Q: A loop phenylalanine stands out on this patch of RNA 2',3'-cyclic phosphodiesterase from Rhodobacterales, and a nanobody is modelled against it. These are the two starting sequences.

Target: MRAFLAIPVPEQALPGLTALQTPLKAGRPADTFHLTLAFLGDLSTRQLDDLHAELETVAVRPFDLHLAGLDTFGGTDPTVLYIRAAGDGLQDLHKAIRRAIRNAGIDLPHSRFIPHVTLARFNRLTSEDATRLGRYLEAHGDAALFPFRVDGFALFRSDLHREGARHELLASYP

Starting nanobody: QVQLQESGGGLVQAGGSLRLSCAASGSGSNFHFMGWYRQAPGKQREFVAISNKDEAQYAGSVKGRFTISRDNAKNTVYLQMNSLEPEDTAVYYCNVRRGLDQYWGQGTQVTVSA

Co-folded model of the target and the binder:
């Protein structure tokens, strides 16, 4: 079972994110929004049960999450358009989650935590679409959205189907 | 360097009104958001109100009683506080944001007596 941990975006924040997607005339816009805290890969039922028990012990101190500044992953061949995220307490939450994962006996590769919310994905841009993305970033790259309160996180199942990933909520913490 | 000058705090009886102001100065005074937070003794700092250039959002506990406004030419944000209650007693902090950078004022005391 493919799984990941994320902060889900609340309903009141969706209009701002959707409005940023509308002028983008390239790629595949994200259907749902979240800030990924950890990709877990394929986990057995036992690993999920052990992880769930550890995650129940994570204390979440509420904080405001701020979304500002657009950027891309993928260098000269962009694969993801995202908005940058920050919050007082976000790094502490990420560290607590990584500790819970280790305590559950799950060994993840070390990776840099770059907090973000994905707006769109690309699969090999044409020259025309790369130009459209460039113009979009010139027009919208310094965007800033209203912050929202984070008081928890969630475990999701990711089902890879023919037409893309489907996310199922497995548990919320607390 | 951004500097924030807060004013307008004080002592008021329940049912009264106060208007807080916060003027931002210094290089790069073009802010996406300006707003107010408050902290009562022994409690965590909590959100009160925030505004971009067009819209505002409020904490549920102050909605309908408090109004945030901005004078963008002066880089100044205001908080009009009406129908004040003793539970509104706190240090009120100005917060301004440019992108993910944020700046805090030193705070101004608001005390609402019964």
């Amino acid at each position: 079972m493919r799984a990941f941990l994320a902060i889900p975006v609340p309903e009141q924040a969706l209009p701002g994110l959707t409005a940023l997607q509308t002028p983008l005339k390239a790629g595949r816009p994200a259907d749902t929004f979240h800030l990924t805290l950890a990709f877990l890969g394929d986990l057995s039922t036992r690993q999920l049960d052990d992880l769930h028990a550890e995650l129940e012990t994570v204390a979440v101190r509420p904080f405001d999450l701020h979304l500002a500044g657009l950027d891309t992953f993928g260098g000269t061949d962009p694969t993801v358009l995202y908005i940058r995220a920050a919050g007082d307490g976000l790094q502490d939450l990420h560290k607590a989650i990584r500790r819970a994962i280790r305590n559950a006996g799950i060994d993840l590769p070390h990776s840099r935590f770059i907090p973000h919310v994905t707006l769109a994905r690309f699969n090999r841009l044409t020259s025309e679409d790369a130009t459209r993305l460039g113009r979009y970033l010139e027009a919208h790259g310094d965007a800033a959205l209203f912050p929202f309160r984070v008081d928890g996180f969630a475990l999701f199942r990711s089902d890879l189907h023919r037409e893309g990933a489907r996310h199922e909520l497995l548990a919320s913490y607390p | 360097q951004v500097q924030l000058q807060e004013s307008g705090g004080g002592l008021v009886q329940a049912g009264g009104s106060l208007r807080l102001s916060c003027a931002a100065s210094g290089s790069g005074s073009n802010f996406h958001f300006m707003g107010w937070y408050r902290q009562a003794p022994g409690k965590q700092r909590e959100f009160v109100a925030i505004s971009n250039k067009d819209e505002a959002q409020y904490a549920g506990s102050v909605k309908g009683r408090f109004t945030i406004s901005r004078d963008n030419a002066k880089n100044t944000v205001y908080l009009q506080m009406n129908s004040l209650e003793p539970e509104d007693t706190a240090v009120y902090y100005c917060n301004v944001r440019r992108g993910l950078d944020q700046y805090w004022g030193q705070g101004t005391q608001v005390t609402v007596s019964a």

What holds them together?

A: The phenylalanine is the target's F146, and five binder residues touch it: F33 in CDR1, and I50, N52, E55 and Q57 in CDR2. F33 also reaches the target's A144 and L145, and I50 reaches its P147. On the target's strands, the binder's L100 (CDR3) lies against H66, A68, R84, A85 and A86, while R97 (CDR3) contacts and hydrogen-bonds H66. The binder's H32 (CDR1) touches A144 and hydrogen-bonds the backbone of D142, and its framework Y37 hydrogen-bonds D64. Structures and verdicts alike are computed from models, not measured. Numbering simply runs along each chain. Each trial alters the best design so far, the parent.

Q: Start beside F146. What does N52T do?

A: It is predicted to destabilize the complex severely, so the parent stays. In the parent, the binder's N52 rests against the target's F146. With T52 the model settles on no reliable placement, so the new contacts are unknown. Threonine is similar in size but lacks the amide, which may matter here; the contacts alone don't explain so large a drop.

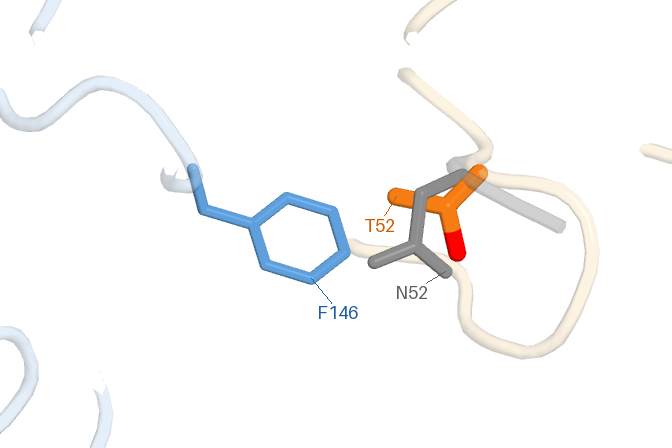
Close-up of N52T beside the target's F146, with the old side chain in gray, the new one in orange and the target in blue. Dashes in these pictures mark polar contacts in a single prediction; the text follows the consensus of the predictions, so the two can differ.

Q: Next comes CDR3, with R97K+L100I. R97 meets the target's H66, and L100 covers the strand residues. How does the pair fare?

A: It comes out far behind in the prediction, and neither mutation is kept. R97 loses its modelled hydrogen bond and contact with H66, and L100 its contacts with H66, A68, R84, A85 and A86, because no dependable pose emerges. Lysine keeps the positive charge and isoleucine stays greasy, so perhaps side-chain shape matters. The trial cannot say which mutation does the harm.

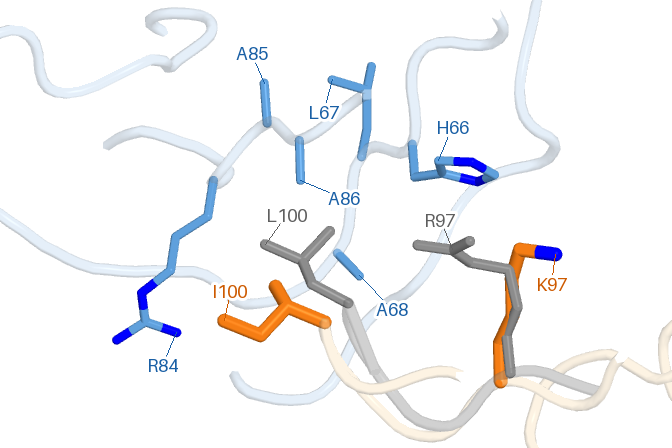
Close-up of R97K+L100I with the target's H66, L67, A68, R84, A85 and A86.

Q: And L100 by itself, as L100Y?

A: The modelled interface deteriorates greatly, and L100 stays in the parent. The leucine touches H66 and R84 but also three small alanines, A68, A85 and A86. Tyrosine is bulkier and carries a polar hydroxyl, which probably suits that surface less well. Its own contacts can't be read, as the prediction gives it no trustworthy position.

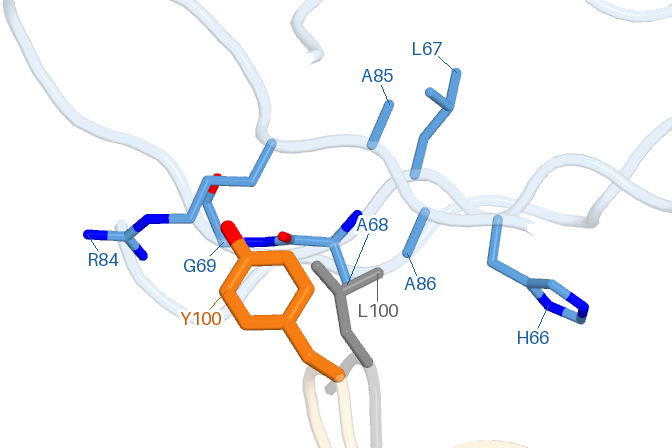
Close-up of L100Y, laid onto the earlier design's pose, with the target's H66, L67, A68, G69, R84, A85 and A86.

Q: What about CDR1, where H32L swaps a polar ring for a greasy chain?

A: H32L is expected to be a much weaker binder, so H32 remains. The histidine touches the target's A144, and its side chain hydrogen-bonds the backbone of D142. Leucine cannot make that hydrogen bond, a plausible part of the loss. Where L32 would sit is left unresolved.

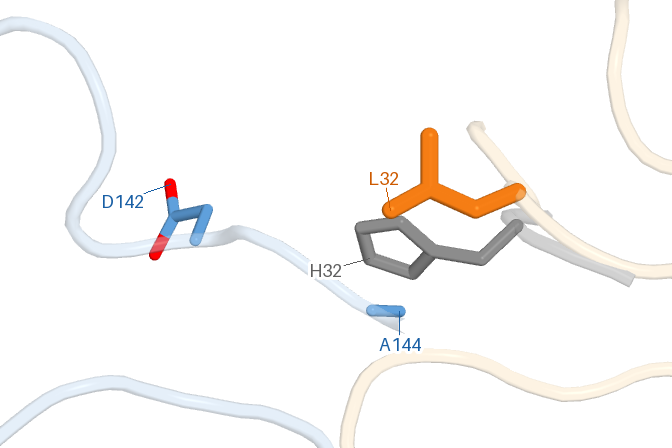
Close-up of H32L with the target's D142 and A144.

Q: One residue along is F33, which lies over A144, L145 and F146 of the target. What follows from F33P?

A: A large predicted loss of stability, and the parent is unchanged. Proline has no aromatic ring and is much smaller, so it probably cannot cover the same three residues. The model offers no firm pose to show what it touches instead.

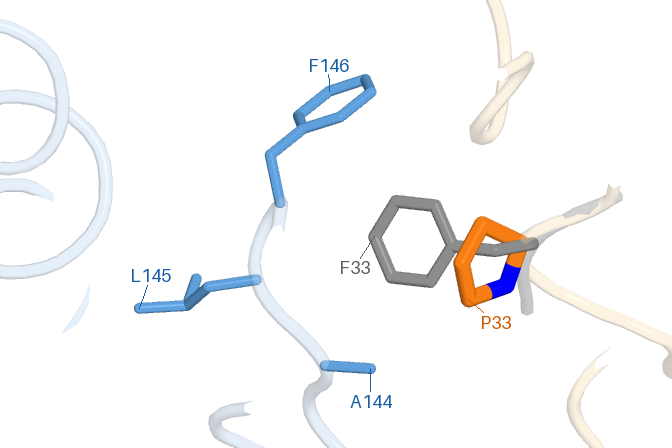
Close-up of F33P, laid onto the earlier design's pose, with the target's A144, L145 and F146.

Q: Now H32T+R97L, which changes CDR1 and CDR3 together. Both original residues make hydrogen bonds to the target. What happens?

A: The pair is predicted to bind more tightly, a plain gain, and both mutations enter the parent. T32 still touches A144 but gives up the hydrogen bond to D142's backbone. L97 still lies against H66 without R97's hydrogen bond. Nearby, the unchanged L100 now also reaches the target's L67. Losing a charge beside H66 may help, but the two mutations arrive together and the credit can't be divided.

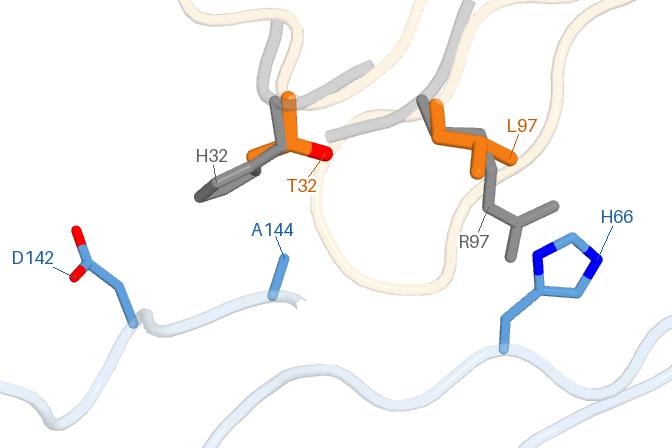
Close-up of H32T+R97L with the target's H66, D142 and A144.

Q: From that new parent, K53V+L97Y puts valine in CDR2 and an aromatic ring against H66. Does the model accept it?

A: No, it comes out well behind in the prediction, and the parent keeps K53 and L97. K53 has no steady contact with the target to lose, whereas L97 touches H66. Tyrosine's extra bulk could be awkward there, but the pair leaves the blame open, and no confident placement exists to settle it.

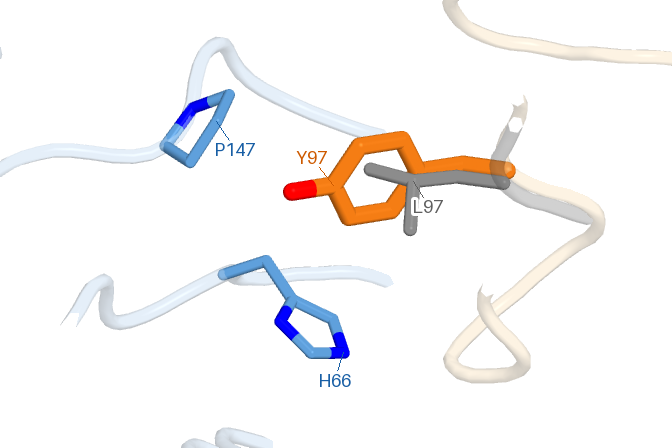
Close-up of the L97Y part of K53V+L97Y, with the target's H66 and P147.

Q: F33 again: what does F33G do?

A: The modelled interface deteriorates sharply, so F33 stays. Glycine removes the whole side chain that covers A144, L145 and F146 of the target. That lost surface is the likely reason, though the complex is not predicted clearly enough to show any replacement contacts.

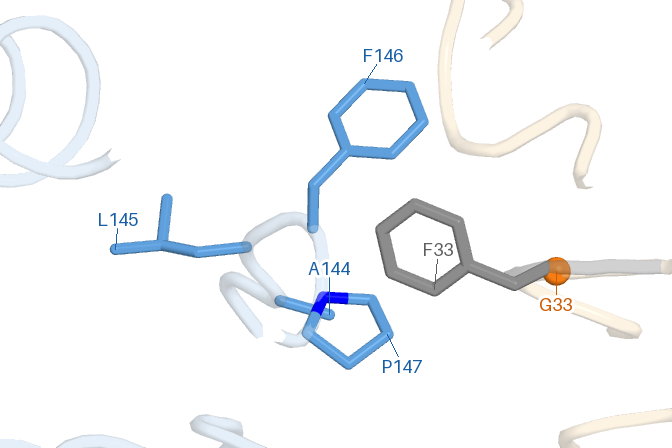
Close-up of F33G, laid onto the earlier design's pose, with the target's A144, L145, F146 and P147.

Q: S51M lengthens a small polar CDR2 residue at the edge of F146. Where does that lead?

A: To a better predicted complex. The gain is plain, and M51 joins the parent. Yet S51 makes only slight contact with the target's F146, and so does M51. Methionine is larger and greasier, which may suit the neighbourhood of a phenylalanine, but the listed contacts don't explain the improvement.

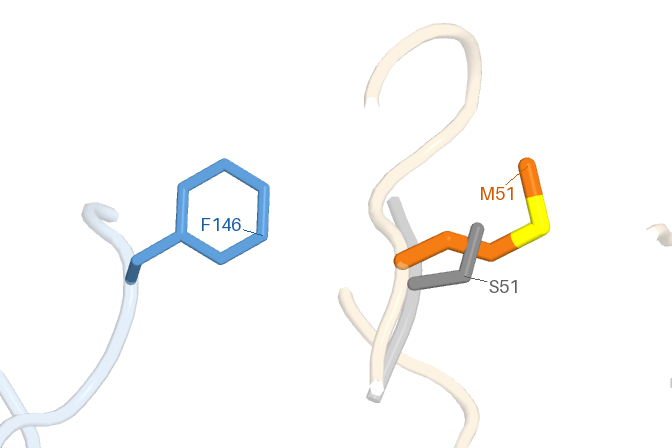
Close-up of S51M beside the target's F146.

Q: F33Y keeps the aromatic ring and adds only a hydroxyl. Is that small change tolerated?

A: It is not: F33Y is predicted to bind far more weakly, and the parent keeps F33. The ring alone is evidently not enough in the model. The added polar group may be unwelcome beside A144, L145 and F146, although Y33's position can't be relied on.

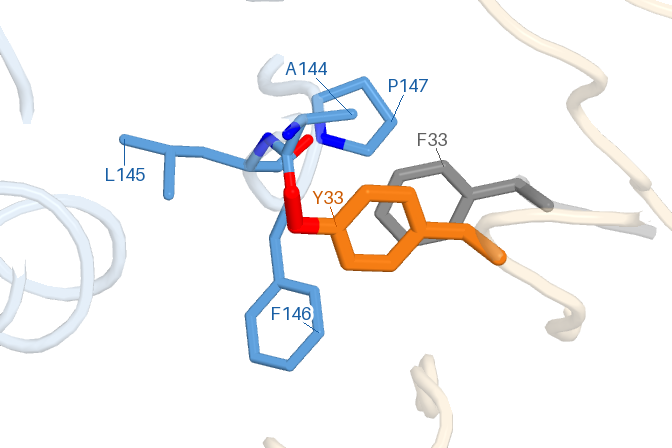
Close-up of F33Y with the target's A144, L145, F146 and P147.

Q: Next, T32N+I50V. T32 touches the target's A144, and I50 touches F146 and P147. What is the result?

A: The complex is predicted to be strongly destabilized, and both mutations are dropped. Valine is slightly smaller than isoleucine, so it may fill less space against F146 and P147, while asparagine is more polar than threonine beside A144. Either could be at fault, and the model finds no secure pose that would tell them apart.

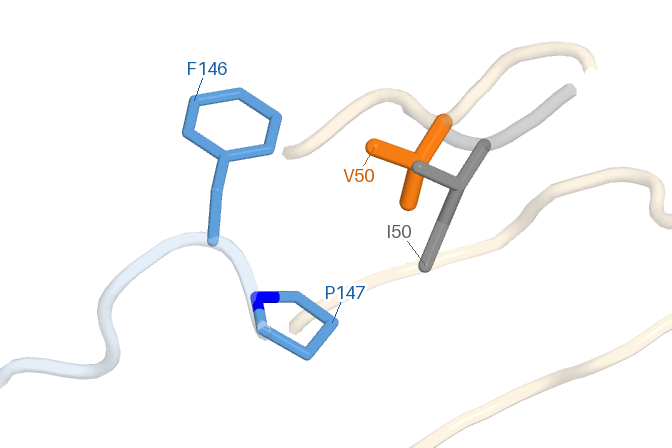
Close-up of the I50V part of T32N+I50V, with the target's F146 and P147.

Q: G99 in CDR3 has only a marginal contact with the target's A68. What if it becomes G99F?

A: It is expected to be a much weaker binder, so G99 stays, even though this variant has a readable pose with more contact. F99 presses on both A68 and D142 of the target. A large ring replacing no side chain at all may crowd the site, so added contact is no guarantee of a better interface.

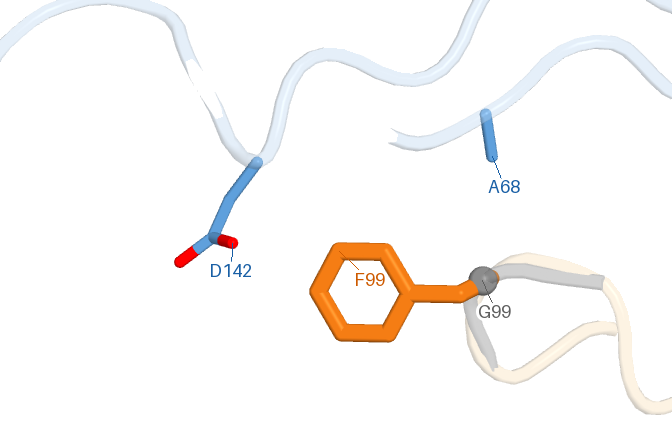
Close-up of G99F with the target's A68 and D142.

Q: Q102E swaps an amide for a negative charge in CDR3, close to H66. How does it score?

A: It comes out ahead in the prediction by a plain margin, and E102 is carried forward. Q102 just grazes the target's H66, while E102 hydrogen-bonds it. A negative charge is a reasonable partner for histidine, which can carry a positive one, and that probably contributes.

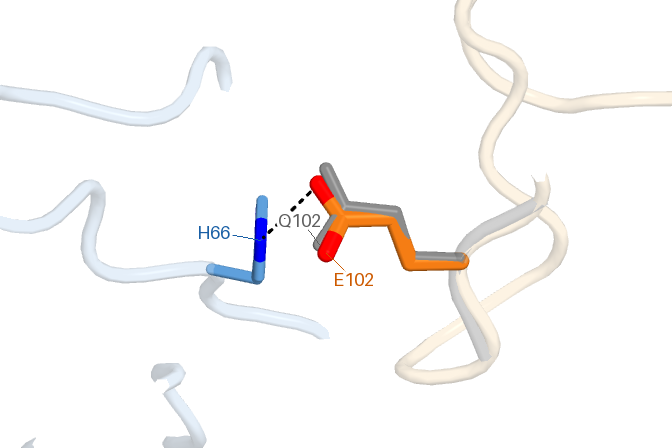
Close-up of Q102E beside the target's H66.

Q: F33L+I50N alters two neighbours of F146 at once. What does the model make of it?

A: It predicts a far less stable complex, and the parent keeps F33 and I50. L33 gives up A144 and L145, touching F146 and P147 instead; N50 keeps F146 but loses P147. Elsewhere, T32 loses A144 and L100 loses L67, though E102 gains contact with H66. Less greasy surface against the loop is a likely cause, but the two mutations can't be separated.

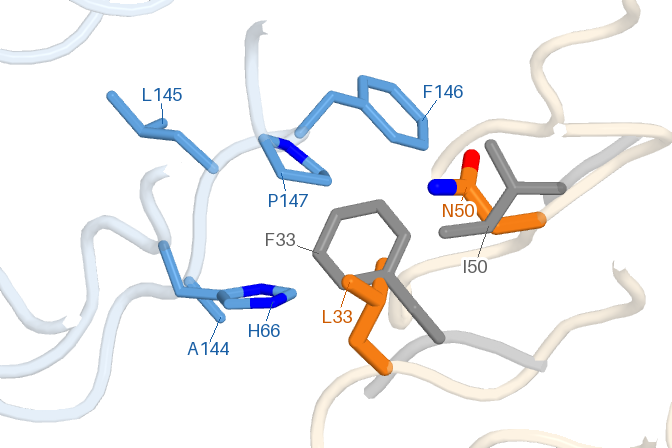
Close-up of F33L+I50N with the target's H66, A144, L145, F146 and P147.

Q: L100E places a negative charge near the target's R84. Does that pay off?

A: No, the modelled interface worsens greatly, and L100 remains. In the parent it covers H66, L67, A68, R84, A85 and A86. A charge among L67 and the alanines is probably costly, whatever R84 might offer. E100 itself has no well-defined place in the prediction.

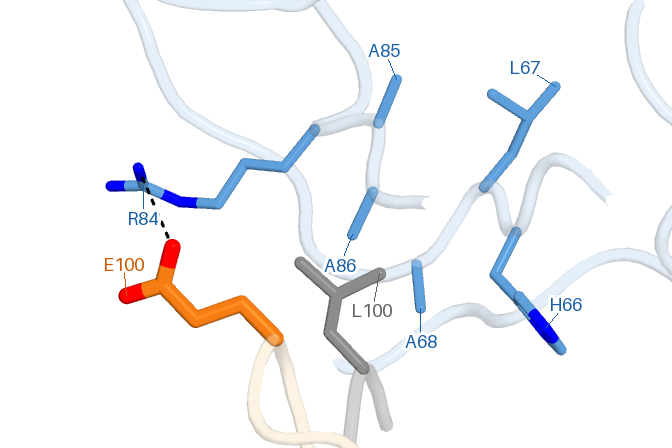
Close-up of L100E with the target's H66, L67, A68, R84, A85 and A86.

Q: And L97Y alone, now that E102 is also next to H66?

A: It is predicted to bind much more weakly, and L97 is retained. Y97 touches H66 and gains a hydrogen bond to it, but E102 loses its own, and L100 no longer reaches L67. The bulkier, polar tyrosine may disturb its neighbours, trading one hydrogen bond for another.

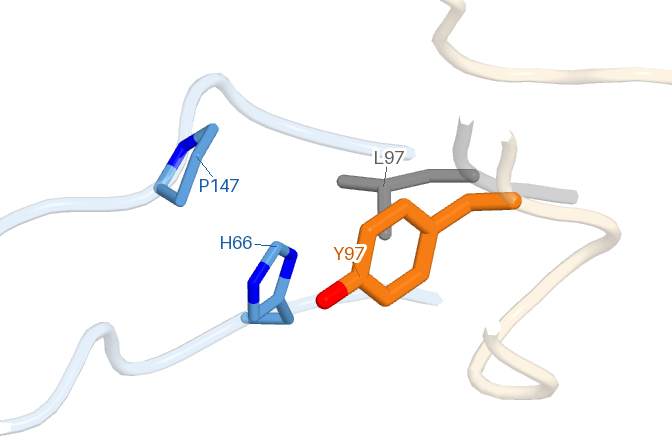
Close-up of L97Y with the target's H66 and P147.

Q: Which design leads after that last trial?

A: The parent carrying H32T, R97L, S51M and Q102E, predicted to be a far stronger binder than the start.

Final nanobody: QVQLQESGGGLVQAGGSLRLSCAASGSGSNFTFMGWYRQAPGKQREFVAIMNKDEAQYAGSVKGRFTISRDNAKNTVYLQMNSLEPEDTAVYYCNVLRGLDEYWGQGTQVTVSA

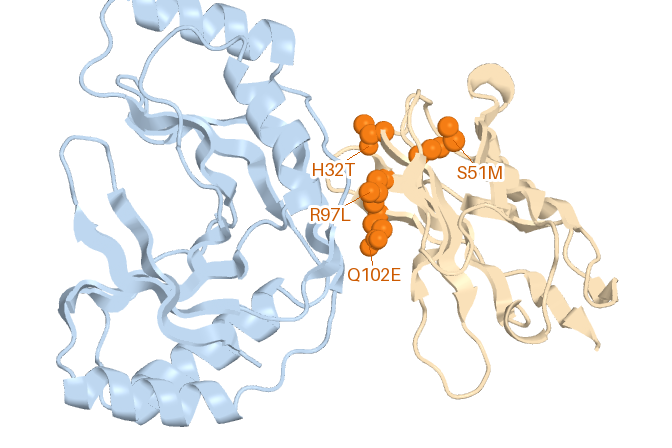
The whole final complex, with the target in pale blue, the binder in pale orange and the changed side chains as orange spheres.

Q: What, then, does this target want from a binder?

A: The predictions favor a greasy core with a few well-placed polar contacts. At 33, facing A144, L145 and F146, they favor phenylalanine: proline, glycine and tyrosine all fail, as does leucine when paired with I50N. At 100, over the strands, they favor leucine; tyrosine and glutamate fail alone, and isoleucine fails alongside R97K.

Around H66, leucine at 97 works with glutamate at 102, while tyrosine at 97 is best avoided. Position 32 accepts threonine in company with R97L, but not leucine in the original setting; asparagine there remains uncertain. Beside F146, the predictions favor keeping N52 over threonine and placing methionine at 51. I50 is worth keeping, though both its replacements were tested only in pairs. Glycine at 99 is preferred to a bulky ring. Above all, a new contact or hydrogen bond should be judged by what its neighbours lose.